Nanobody variants against Cacopsylla melanoneura DPCD

The target is protein DPCD from Cacopsylla melanoneura, possibly a single domain of it: MTLSSDWLSLLEKAEKAAILEDDVTLKVHYKFEDGREMAEEYDVRTKQLTRRAWRNKSNIHKDPNHWETELGEEIPSSTANVFTSMMRESSNSPYVIKKMEKEFIEWRIRNLSYALDNYMLDFNEEDNLKISTKNKKYYKVLPLLELHRLNLKPDKKLLSYKHEFNSLIIRYRKPTELIRMESKVYEMVRGLKMVNNKQDLPCKPS

The starting binder is a nanobody: DVQLQASGGGSVQAGGSLRLSCVASQNISDLALIGWYRQVPGSQRERVALIFSENGLYAGSVEGRFTISRDNAKNSIYLQMNNLKPEDSAVYYCRALANGFYWGQGTQVTVSS

Folding the sequences together gives this model.
């Protein structure tokens, strides 16, 4: 867990490398003082973070190419990744995709077919989003990392959800503090010196 | 949108120099990126050089020979092309990214041996 008093200050202190791919994807690699690494992707058209993943120094010996996804589609870590993805779809097991929108944090829980009134959404004692069902067949805790990094308490008035096509779609409206922090981070990464060749980038998160 | 007017093309002998100019209809500091692309007949357009924030990014084939620059007061970017080679002959296009991609008119560069 990052113990920095300020998320922006932690990112500013990290060793960073950046590349602009295909004129639209800004990829940024961070190496922190504690040896953890983070990889981010931004869409320069929308200025939105589209992917973030982590690699801890404690896992490097086991699988140096393994990245734990925080946001976006999961990054394949092995040759079995295609089979794992196919099995998830064919088994009808629920799974979560987290996506950043301009004004919302969105989670989409696929393969979740219960009617809307079955879902109960609340915040737990750790200020994370809890999803459960009245039939007791589904339970999930979704971390509110963006709020925790800013020391913000969740507000149920900012939470909304709907059910469409076998998916529960959950949105949390970004408070102004989060939108401002995201803008400051984007201006920082946009200003980085870019490499001309992705093979020079220290991180290859996919 | 963004309207782009490119100029400065022409004919030159190998080893010579040319300077391309592109004037944008809006403040170029508000664009996500802006730069130069080129196309040889029968090929797709390819990146030559672009400006992203304070970075000039170049195709490997032109690095060290071409320099992209900007003048925000004139809403213009420039491509200084030195030590030109016959394989640099192409139609050169200015391109900007704002809410979408916008292309200028092409300007022909011809390098004779």
């Amino acid at each position: 867990m990052t113990l920095s008093s300020d998320w922006l200050s932690l990112l500013e202190k990290a060793e960073k490398a950046a590349i602009l791919e295909d004129d639209v994807t800004l990829k940024v690699h961070y190496k922190f003082e504690d040896g953890r690494e983070m990889a981010e992707e931004y869409d320069v058209r929308t200025k939105q973070l589209t992917r973030r993943a982590w690699r801890n120094k404690s896992n490097i010996h086991k699988d140096p190419n393994h990245w734990e996804t925080e946001l976006g589609e999961e990054i394949p870590s092995s040759t079995a990744n295609v089979f794992t993805s196919m099995m998830r779809e064919s088994s009808n097991s629920p799974y979560v995709i987290k996506k950043m929108e301009k004004e919302f944090i969105e989670w989409r829980i696929r393969n979740l077919s219960y009617a809307l009134d079955n879902y109960m959404l609340d915040f737990n004692e750790e200020d994370n989003l809890k999803i459960s069902t009245k039939n007791k067949k589904y339970y999930k805790v979704l971390p509110l990392l963006e709020l925790h990094r800013l020391n913000l308490k969740p507000d149920k008035k900012l939470l909304s959800y709907k059910h469409e096509f076998n998916s529960l779609i959950i949105r949390y409206r970004k408070p102004t503090e989060l939108i401002r922090m995201e803008s400051k981070v984007y201006e920082m990464v946009r200003g980085l010196k870019m490499v001309n060749n992705k093979q020079d980038l220290p991180c290859k998160p996919s | 949108d963004v309207q782009l007017q490119a100029s400065g093309g022409g004919s030159v002998q190998a080893g010579g120099s040319l300077r391309l100019s592109c004037v944008a209809s809006q403040n170029i500091s508000d664009l996500a990126l802006i730069g130069w692309y080129r196309q040889v007949p029968g090929s797709q357009r390819e990146r030559v050089a672009l400006i992203f924030s304070e970075n000039g990014l170049y195709a490997g084939s032109v690095e060290g020979r071409f320099t992209i620059s900007r003048d925000n007061a004139k809403n213009s970017i420039y491509l200084q092309m030195n030590n030109l080679k016959p394989e640099d002959s192409a139609v050169y296009y200015c391109r900007a990214l704002a809410n979408g991609f916008y292309w200028g008119q092409g300007t022909q560069v011809t390098v004779s041996s």

The site spans target strand residues Leu20, Val24 and Leu26, loop residues Asp23, Val44 and Arg45, and a stretch running from helical Arg190 into a loop at Leu192 to Asn196. All structures here are computer models, and all binding outcomes are predictions drawn from them, not measurements. Numbering is sequential along each chain rather than by an antibody scheme.

At the start, the binder's CDR2 lays Phe52 and Leu57 against the target's hydrophobic side chains, while Ser53 and Asn55 hydrogen-bond to its backbone. Binder Tyr37, Arg47 and Arg95 surround target Asp23, and binder Tyr58 and Glu63 reach target Asn196. Each variant carries mutations in the binder and is compared with the template, meaning the best design so far.

The first variant, Leu31 to Trp, Phe52 to His, Leu57 to His and Leu97 to Tyr, is predicted to be a large regression from the template. It has no reliable pose, so only the old contacts can be read. Phe52 covers target Leu20, Leu26, Val44, Arg190 and Met194, and Leu57 shares Leu20 and Met194. Polar histidines probably suit this greasy surface poorly, though the other mutations may contribute.

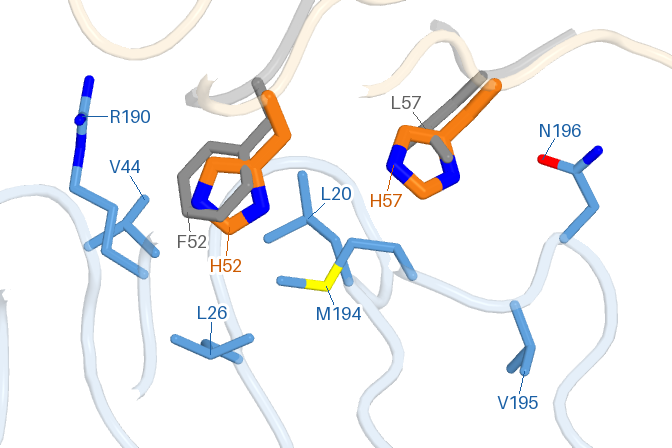
Phe52 to His and Leu57 to His, laid onto the template's pose near target Leu20, Leu26 and Met194, with old side chains gray, new ones orange and target residues blue. Dashes in these pictures mark polar contacts in a single prediction; the text counts only contacts that most of the models share.

The binder with Leu50 to Arg and Leu57 to His, both in CDR2, should bind much less avidly than the template. Leu50 only grazes target Leu20 and Asp23. Arginine could in principle pair with that aspartate, but two binder arginines already do. Crowded charge or lost packing at 57 may be responsible, and the model is too uncertain to say.

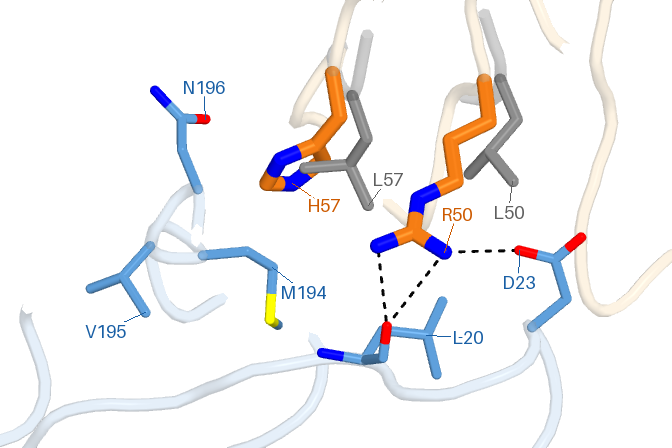
Leu50 to Arg and Leu57 to His near target Leu20, Asp23 and Met194.

If Leu31 to Arg and Leu57 to Gln are introduced, binding is predicted to weaken sharply, and no dependable complex emerges. Leu31 in CDR1 brushes target Arg190, so arginine there could meet a like charge. Glutamine puts a polar amide where leucine lies against target Leu20 and Met194.

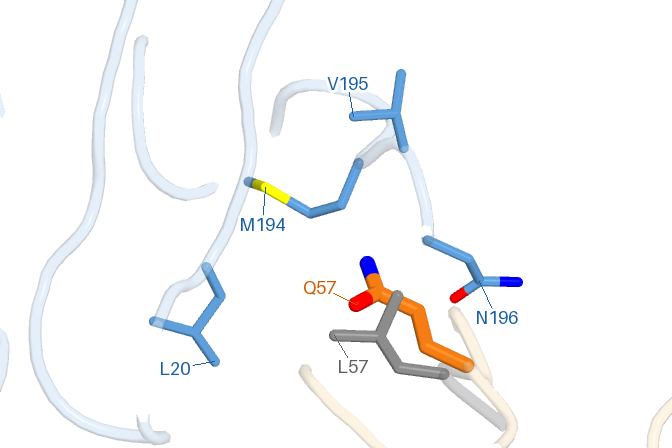
Leu57 to Gln, laid onto the template's pose beside target Leu20 and Met194.

Incorporating Ala32 to Asp and Leu33 to Asn in CDR1 is expected to boost affinity. Ala32 has only slight contact with target Val44 and Arg190, whereas Asp32 forms a salt bridge with Arg190. Position 33 stays marginal, trading a light touch on target Leu20 for one on Val44 while remaining near Asp23, and binder Ser53 stops packing against Arg190. The charge pair is a plausible source of the gain, though it is not tested alone. This variant becomes the template.

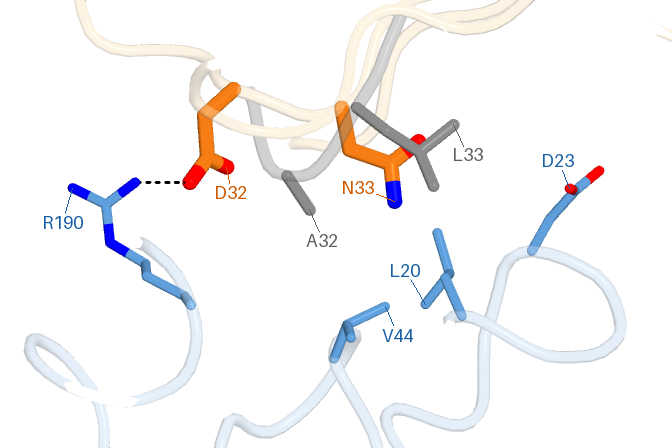
Ala32 to Asp and Leu33 to Asn with target Asp23, Val44 and Arg190.

Predicted binding under Phe52 to Leu and Leu57 to Ser is severely impaired, with no trustworthy pose. Leucine keeps position 52 hydrophobic but lacks the broad ring that spans target Leu20, Val44, Arg190 and Met194. Serine is probably too small and polar to replace Leu57 against target Leu20.

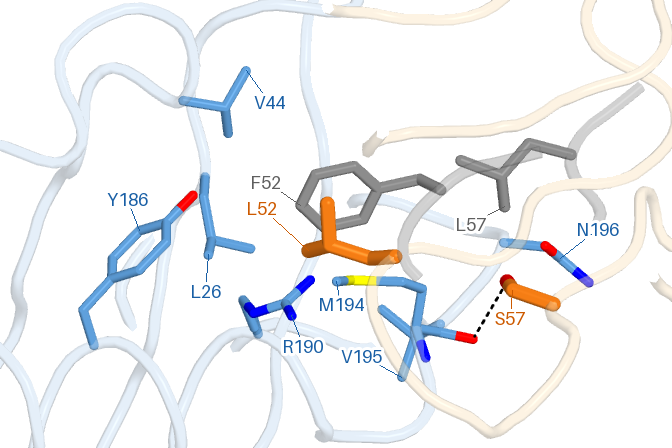
Phe52 to Leu and Leu57 to Ser near target Val44, Arg190 and Met194.

Leu50 to Ile, Ser53 to Glu, Leu57 to Ile and Tyr58 to Ser together, against the template: far weaker in prediction, with the placement unresolved. The leucines rest on target Asp23 and Leu20 respectively, and isoleucine's earlier branch may fit differently. Glutamate may be too long to preserve Ser53's hydrogen bonds to target Arg190. Tyr58 bonds to target Asn196 through its backbone, so its contact says little about the side chain needed.

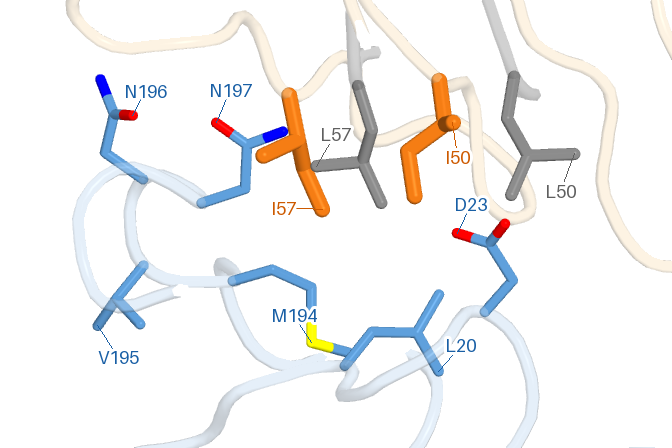
Leu50 to Ile and Leu57 to Ile near target Leu20, Asp23 and Met194.

The variant with Asn33 to Lys, Phe52 to Trp, Tyr58 to Thr and Arg95 to Lys marks a steep predicted regression and cannot be placed with confidence. Asn33 and Arg95 only skim target Asp23 in this template, and lysine at either position offers no evident help. Tryptophan's extra bulk may disturb the fit at 52, but the four effects cannot be separated.

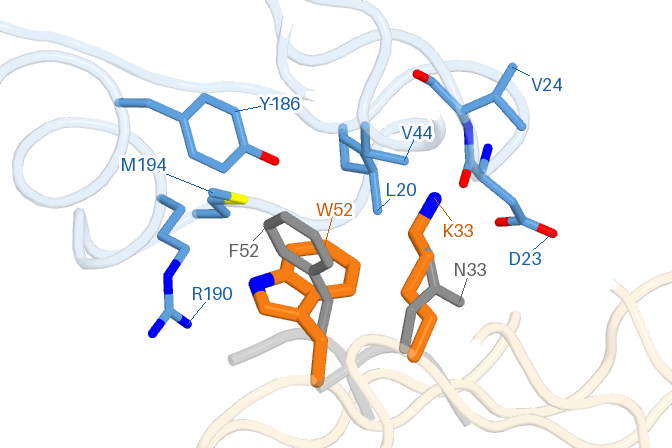
Phe52 to Trp and Asn33 to Lys, laid onto the template's pose near target Asp23, Val44 and Met194.

With Phe52 to Trp, Ser53 to Gly, Asn55 to Pro and Tyr58 to Val, the binder should bind far less avidly. No firm pose results. Glycine and proline lack the polar side chains with which Ser53 and Asn55 can bond to the target backbone at Arg190, Leu192 and Met194, and both may reshape CDR2.

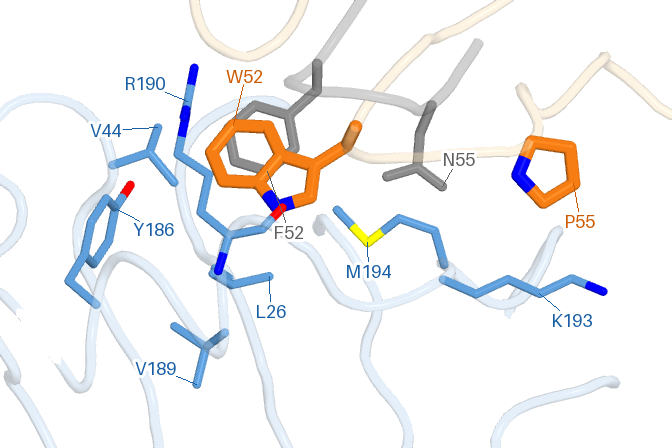
Phe52 to Trp and Asn55 to Pro near target Arg190, Lys193 and Met194.

If Asn33 to Ser, Phe52 to Trp, Asn55 to Ala and Tyr58 to Ile go in, modelled binding weakens greatly. The binder shifts on the target. Trp52 keeps phenylalanine's packing partners and bonds to the backbone of target Arg190, Ser33 grazes that residue, and Asp32 gains a bond to its backbone and a salt bridge with target Lys47. However, Ala55 and Ile58 make no lasting contact, and Leu57 leaves target Leu20. The new contacts apparently do not repay the lost hold along target Leu192 to Asn196.

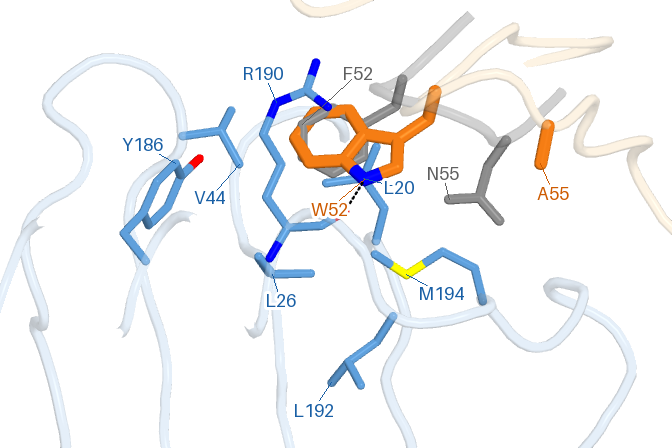
Phe52 to Trp and Asn55 to Ala with target Leu20, Arg190, Leu192 and Met194.

Incorporating Asp32 to Asn, Asn33 to Gln, Phe52 to Leu and Leu97 to Asp is predicted to cut affinity heavily, leaving the pose in doubt. Asn32 lacks the charge that pairs with target Arg190, and Leu52 again removes the ring. In CDR3, Asp97 could attract target Arg45, but it replaces a leucine that lies against both Arg45 and hydrophobic Val44.

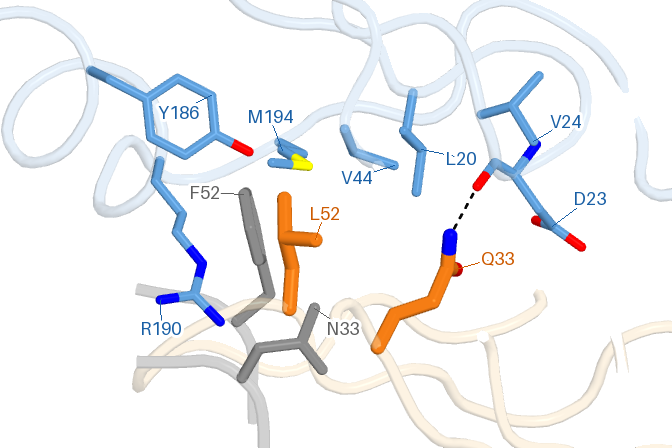
Phe52 to Leu and Asn33 to Gln near target Leu20, Asp23 and Val44.

Under Phe52 to Met and Phe101 to Leu, computed binding is badly impaired and the complex is poorly defined. Both mutations keep hydrophobicity but remove a flat ring, one from the patch around target Leu20 and Met194, the other from target Val24 and Arg45. Greasiness alone seems insufficient at one or both positions.

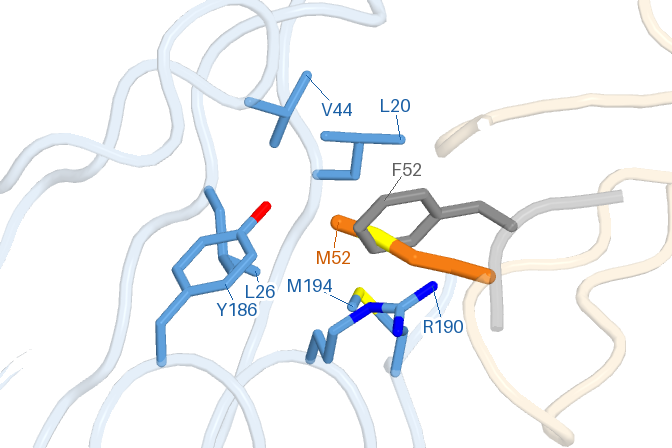
Phe52 to Met among target Leu20, Leu26, Val44 and Met194.

Asn33 to Phe with Gly56 to Ser, versus the template: predicted to be stronger. Phe33 packs against target Leu20 and Val44, where asparagine makes only glancing contact with Asp23 and Val44. Phe52 gives up target Val44 and Arg190, and Ser53 trades its bond to the Arg190 backbone for packing. Position 56 has no persistent contact before or after. Added hydrophobic cover may explain the gain, although Ser56 could act on loop shape. Both mutations carry forward.

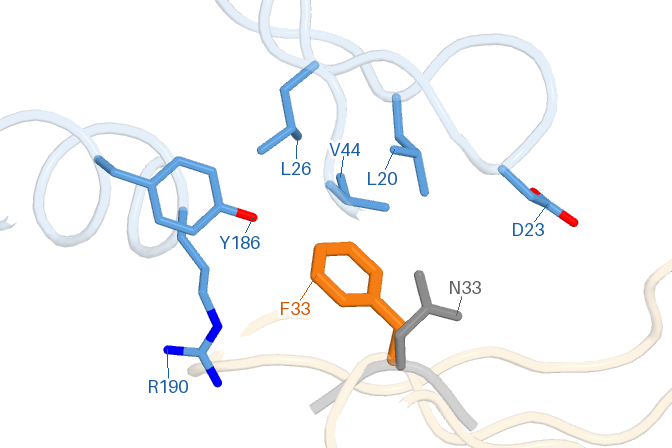
Asn33 to Phe with target Leu20, Leu26 and Val44.

Phe52 to Met with Ala59 to Tyr is a major predicted regression, without a credible pose. Ala59 makes no regular contact, while Phe52 still sits on target Leu20 and Met194. A second loss with methionine points toward the missing ring, although bulky Tyr59 could also interfere.

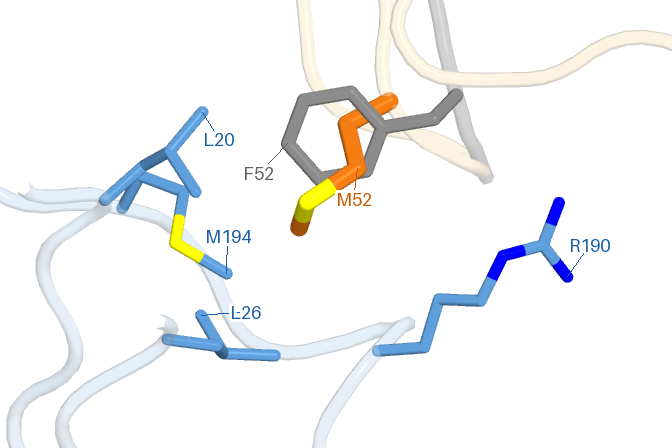
Phe52 to Met near target Leu20, Leu26 and Met194.

The binder carrying Tyr58 to Asp and Leu97 to Met should bind much less avidly, and its position is uncertain. Flexible methionine may match target Val44 and Arg45 less well than leucine does. Tyr58 has no stable contact in this template, so the contacts cannot explain any part it plays.

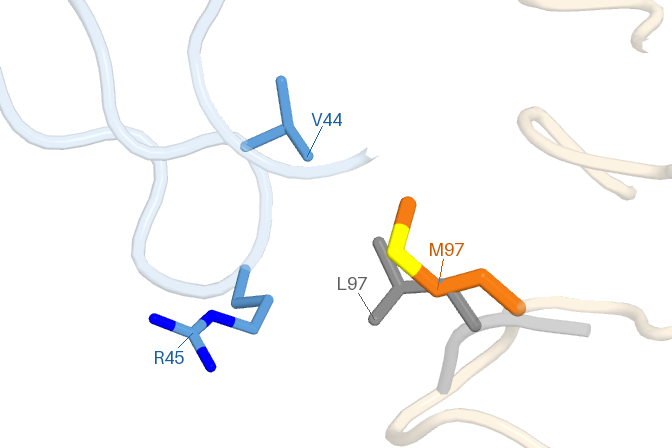
Leu97 to Met beside target Val44 and Arg45.

If Asp32 to Ala, Phe33 to Asn, Glu54 to Thr and Ala98 to Lys are introduced, binding is predicted to improve. Ala32 packs on target Val44 in place of the Arg190 salt bridge, and Asn33 exchanges hydrophobic packing for a hydrogen bond to the backbone of target Asp23. Thr54 and Lys98 lightly touch target Gly191 and Arg45 respectively, where their predecessors have no steady partner. Binder Leu50 now packs against Asp23, Phe52 regains Val44 and Ser53 recovers its backbone bond, while Leu97 loses Val44 and Phe101 loses Arg45. The gain may reflect better overall seating, and it shows that neither Asp32 nor Phe33 is essential in the models. This variant is the new template.

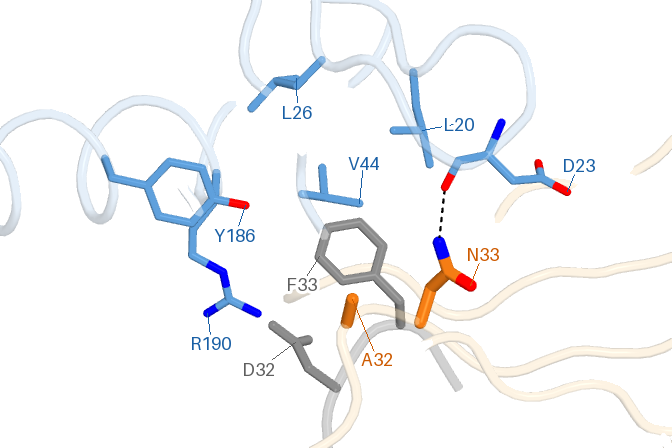
Asp32 to Ala and Phe33 to Asn with target Asp23, Val44 and Arg190.

Incorporating Ser53 to Ala and Phe101 to Ile is expected to leave affinity about the same. Ala53 still packs against target Arg190 without the backbone hydrogen bond, and Ile101 loses only a faint contact with target Val24. Both lost contacts therefore look dispensable here. The template is unchanged.

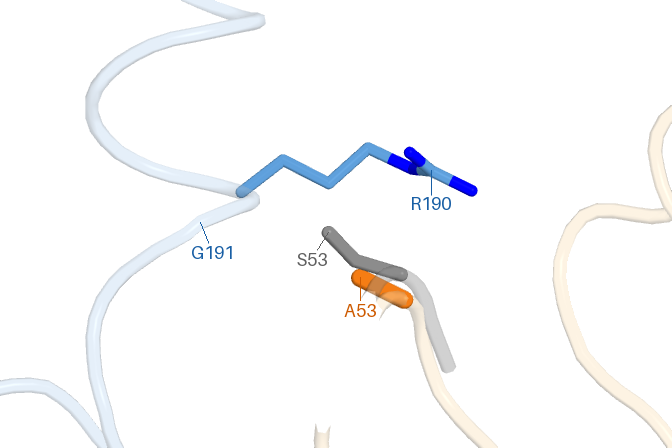
Ser53 to Ala beside target Arg190 and Gly191.

Binding under Asn33 to Tyr and Phe52 to Ile is predicted to be greatly impaired, with no convincing pose. Tyrosine replaces the amide that bonds to target Asp23, though a ring at 33 is accepted in an earlier template. That casts more suspicion on isoleucine, which may not span target Leu20, Leu26, Val44 and Met194.

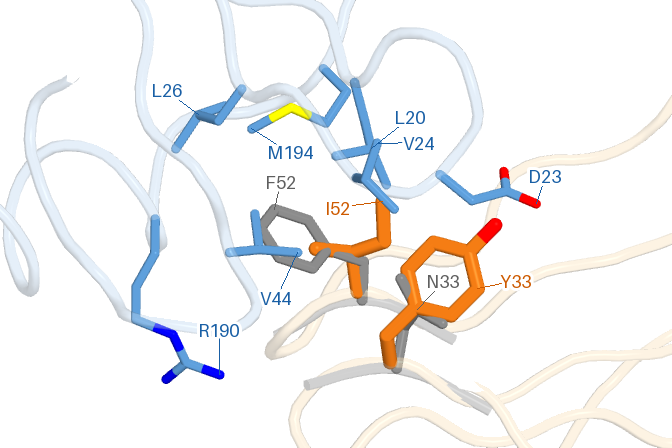
Asn33 to Tyr and Phe52 to Ile, laid onto the template's pose near target Leu20, Asp23 and Val44.

Arg95 to His with Lys98 to Thr, compared with the template: far weaker by prediction, and not reliably placed. Arg95 packs against target Asp23 and forms a salt bridge with it, which shorter, mostly neutral histidine is unlikely to reproduce. Lys98 only brushes target Arg45, making position 95 the likelier cause.

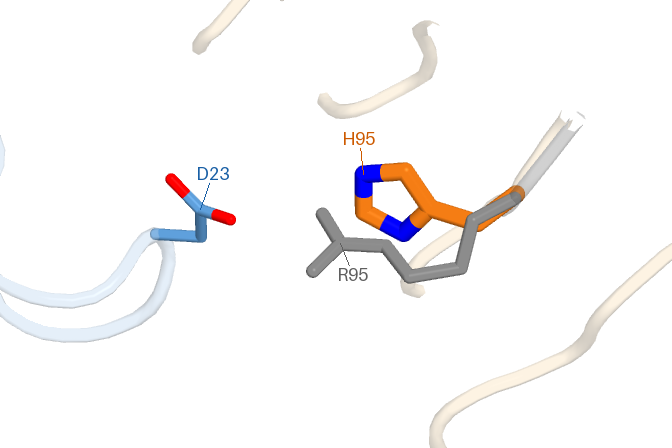
Arg95 to His, laid onto the template's pose beside target Asp23.

The best design overall differs from the start by Leu33 to Asn, Glu54 to Thr, Gly56 to Ser and Ala98 to Lys. It has a confidently modelled interface and is predicted to bind far better than the starting nanobody: DVQLQASGGGSVQAGGSLRLSCVASQNISDLANIGWYRQVPGSQRERVALIFSTNSLYAGSVEGRFTISRDNAKNSIYLQMNNLKPEDSAVYYCRALKNGFYWGQGTQVTVSS

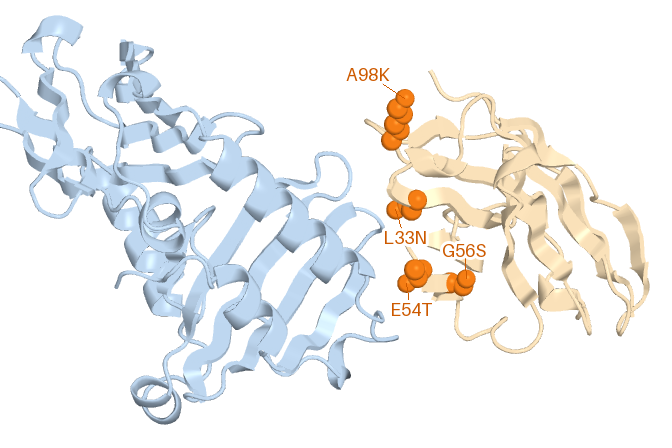
The final complex, with the target pale blue, the binder pale orange and side chains that differ from the start as orange spheres.

For this target, the predictions favor a hydrophobic CDR2 core, with Phe52 over target Leu20, Leu26, Val44 and Met194 and Leu57 on target Leu20 and Met194. Every variant that replaces either fares far worse, although always alongside other mutations. Around target Asp23, they favor positive charge from binder Arg47 and Arg95, hydrogen bonds from Tyr37 and Asn33, and packing from Leu50. Binder Asn55 supplies an amide for the target backbone at Leu192 and Met194, and Leu97 rests against target Arg45.

There appears to be more freedom at binder positions 32 and 33, where the preferred side chain depends on its neighbors. Position 53 accepts a small serine or alanine, and 101 accepts isoleucine. The predictions argue against shrinking or enlarging Phe52, making 52 or 57 polar, removing the Asn55 amide or the Arg95 charge, and replacing Leu97 or Tyr58, even though Tyr58's contacts do not explain its apparent value.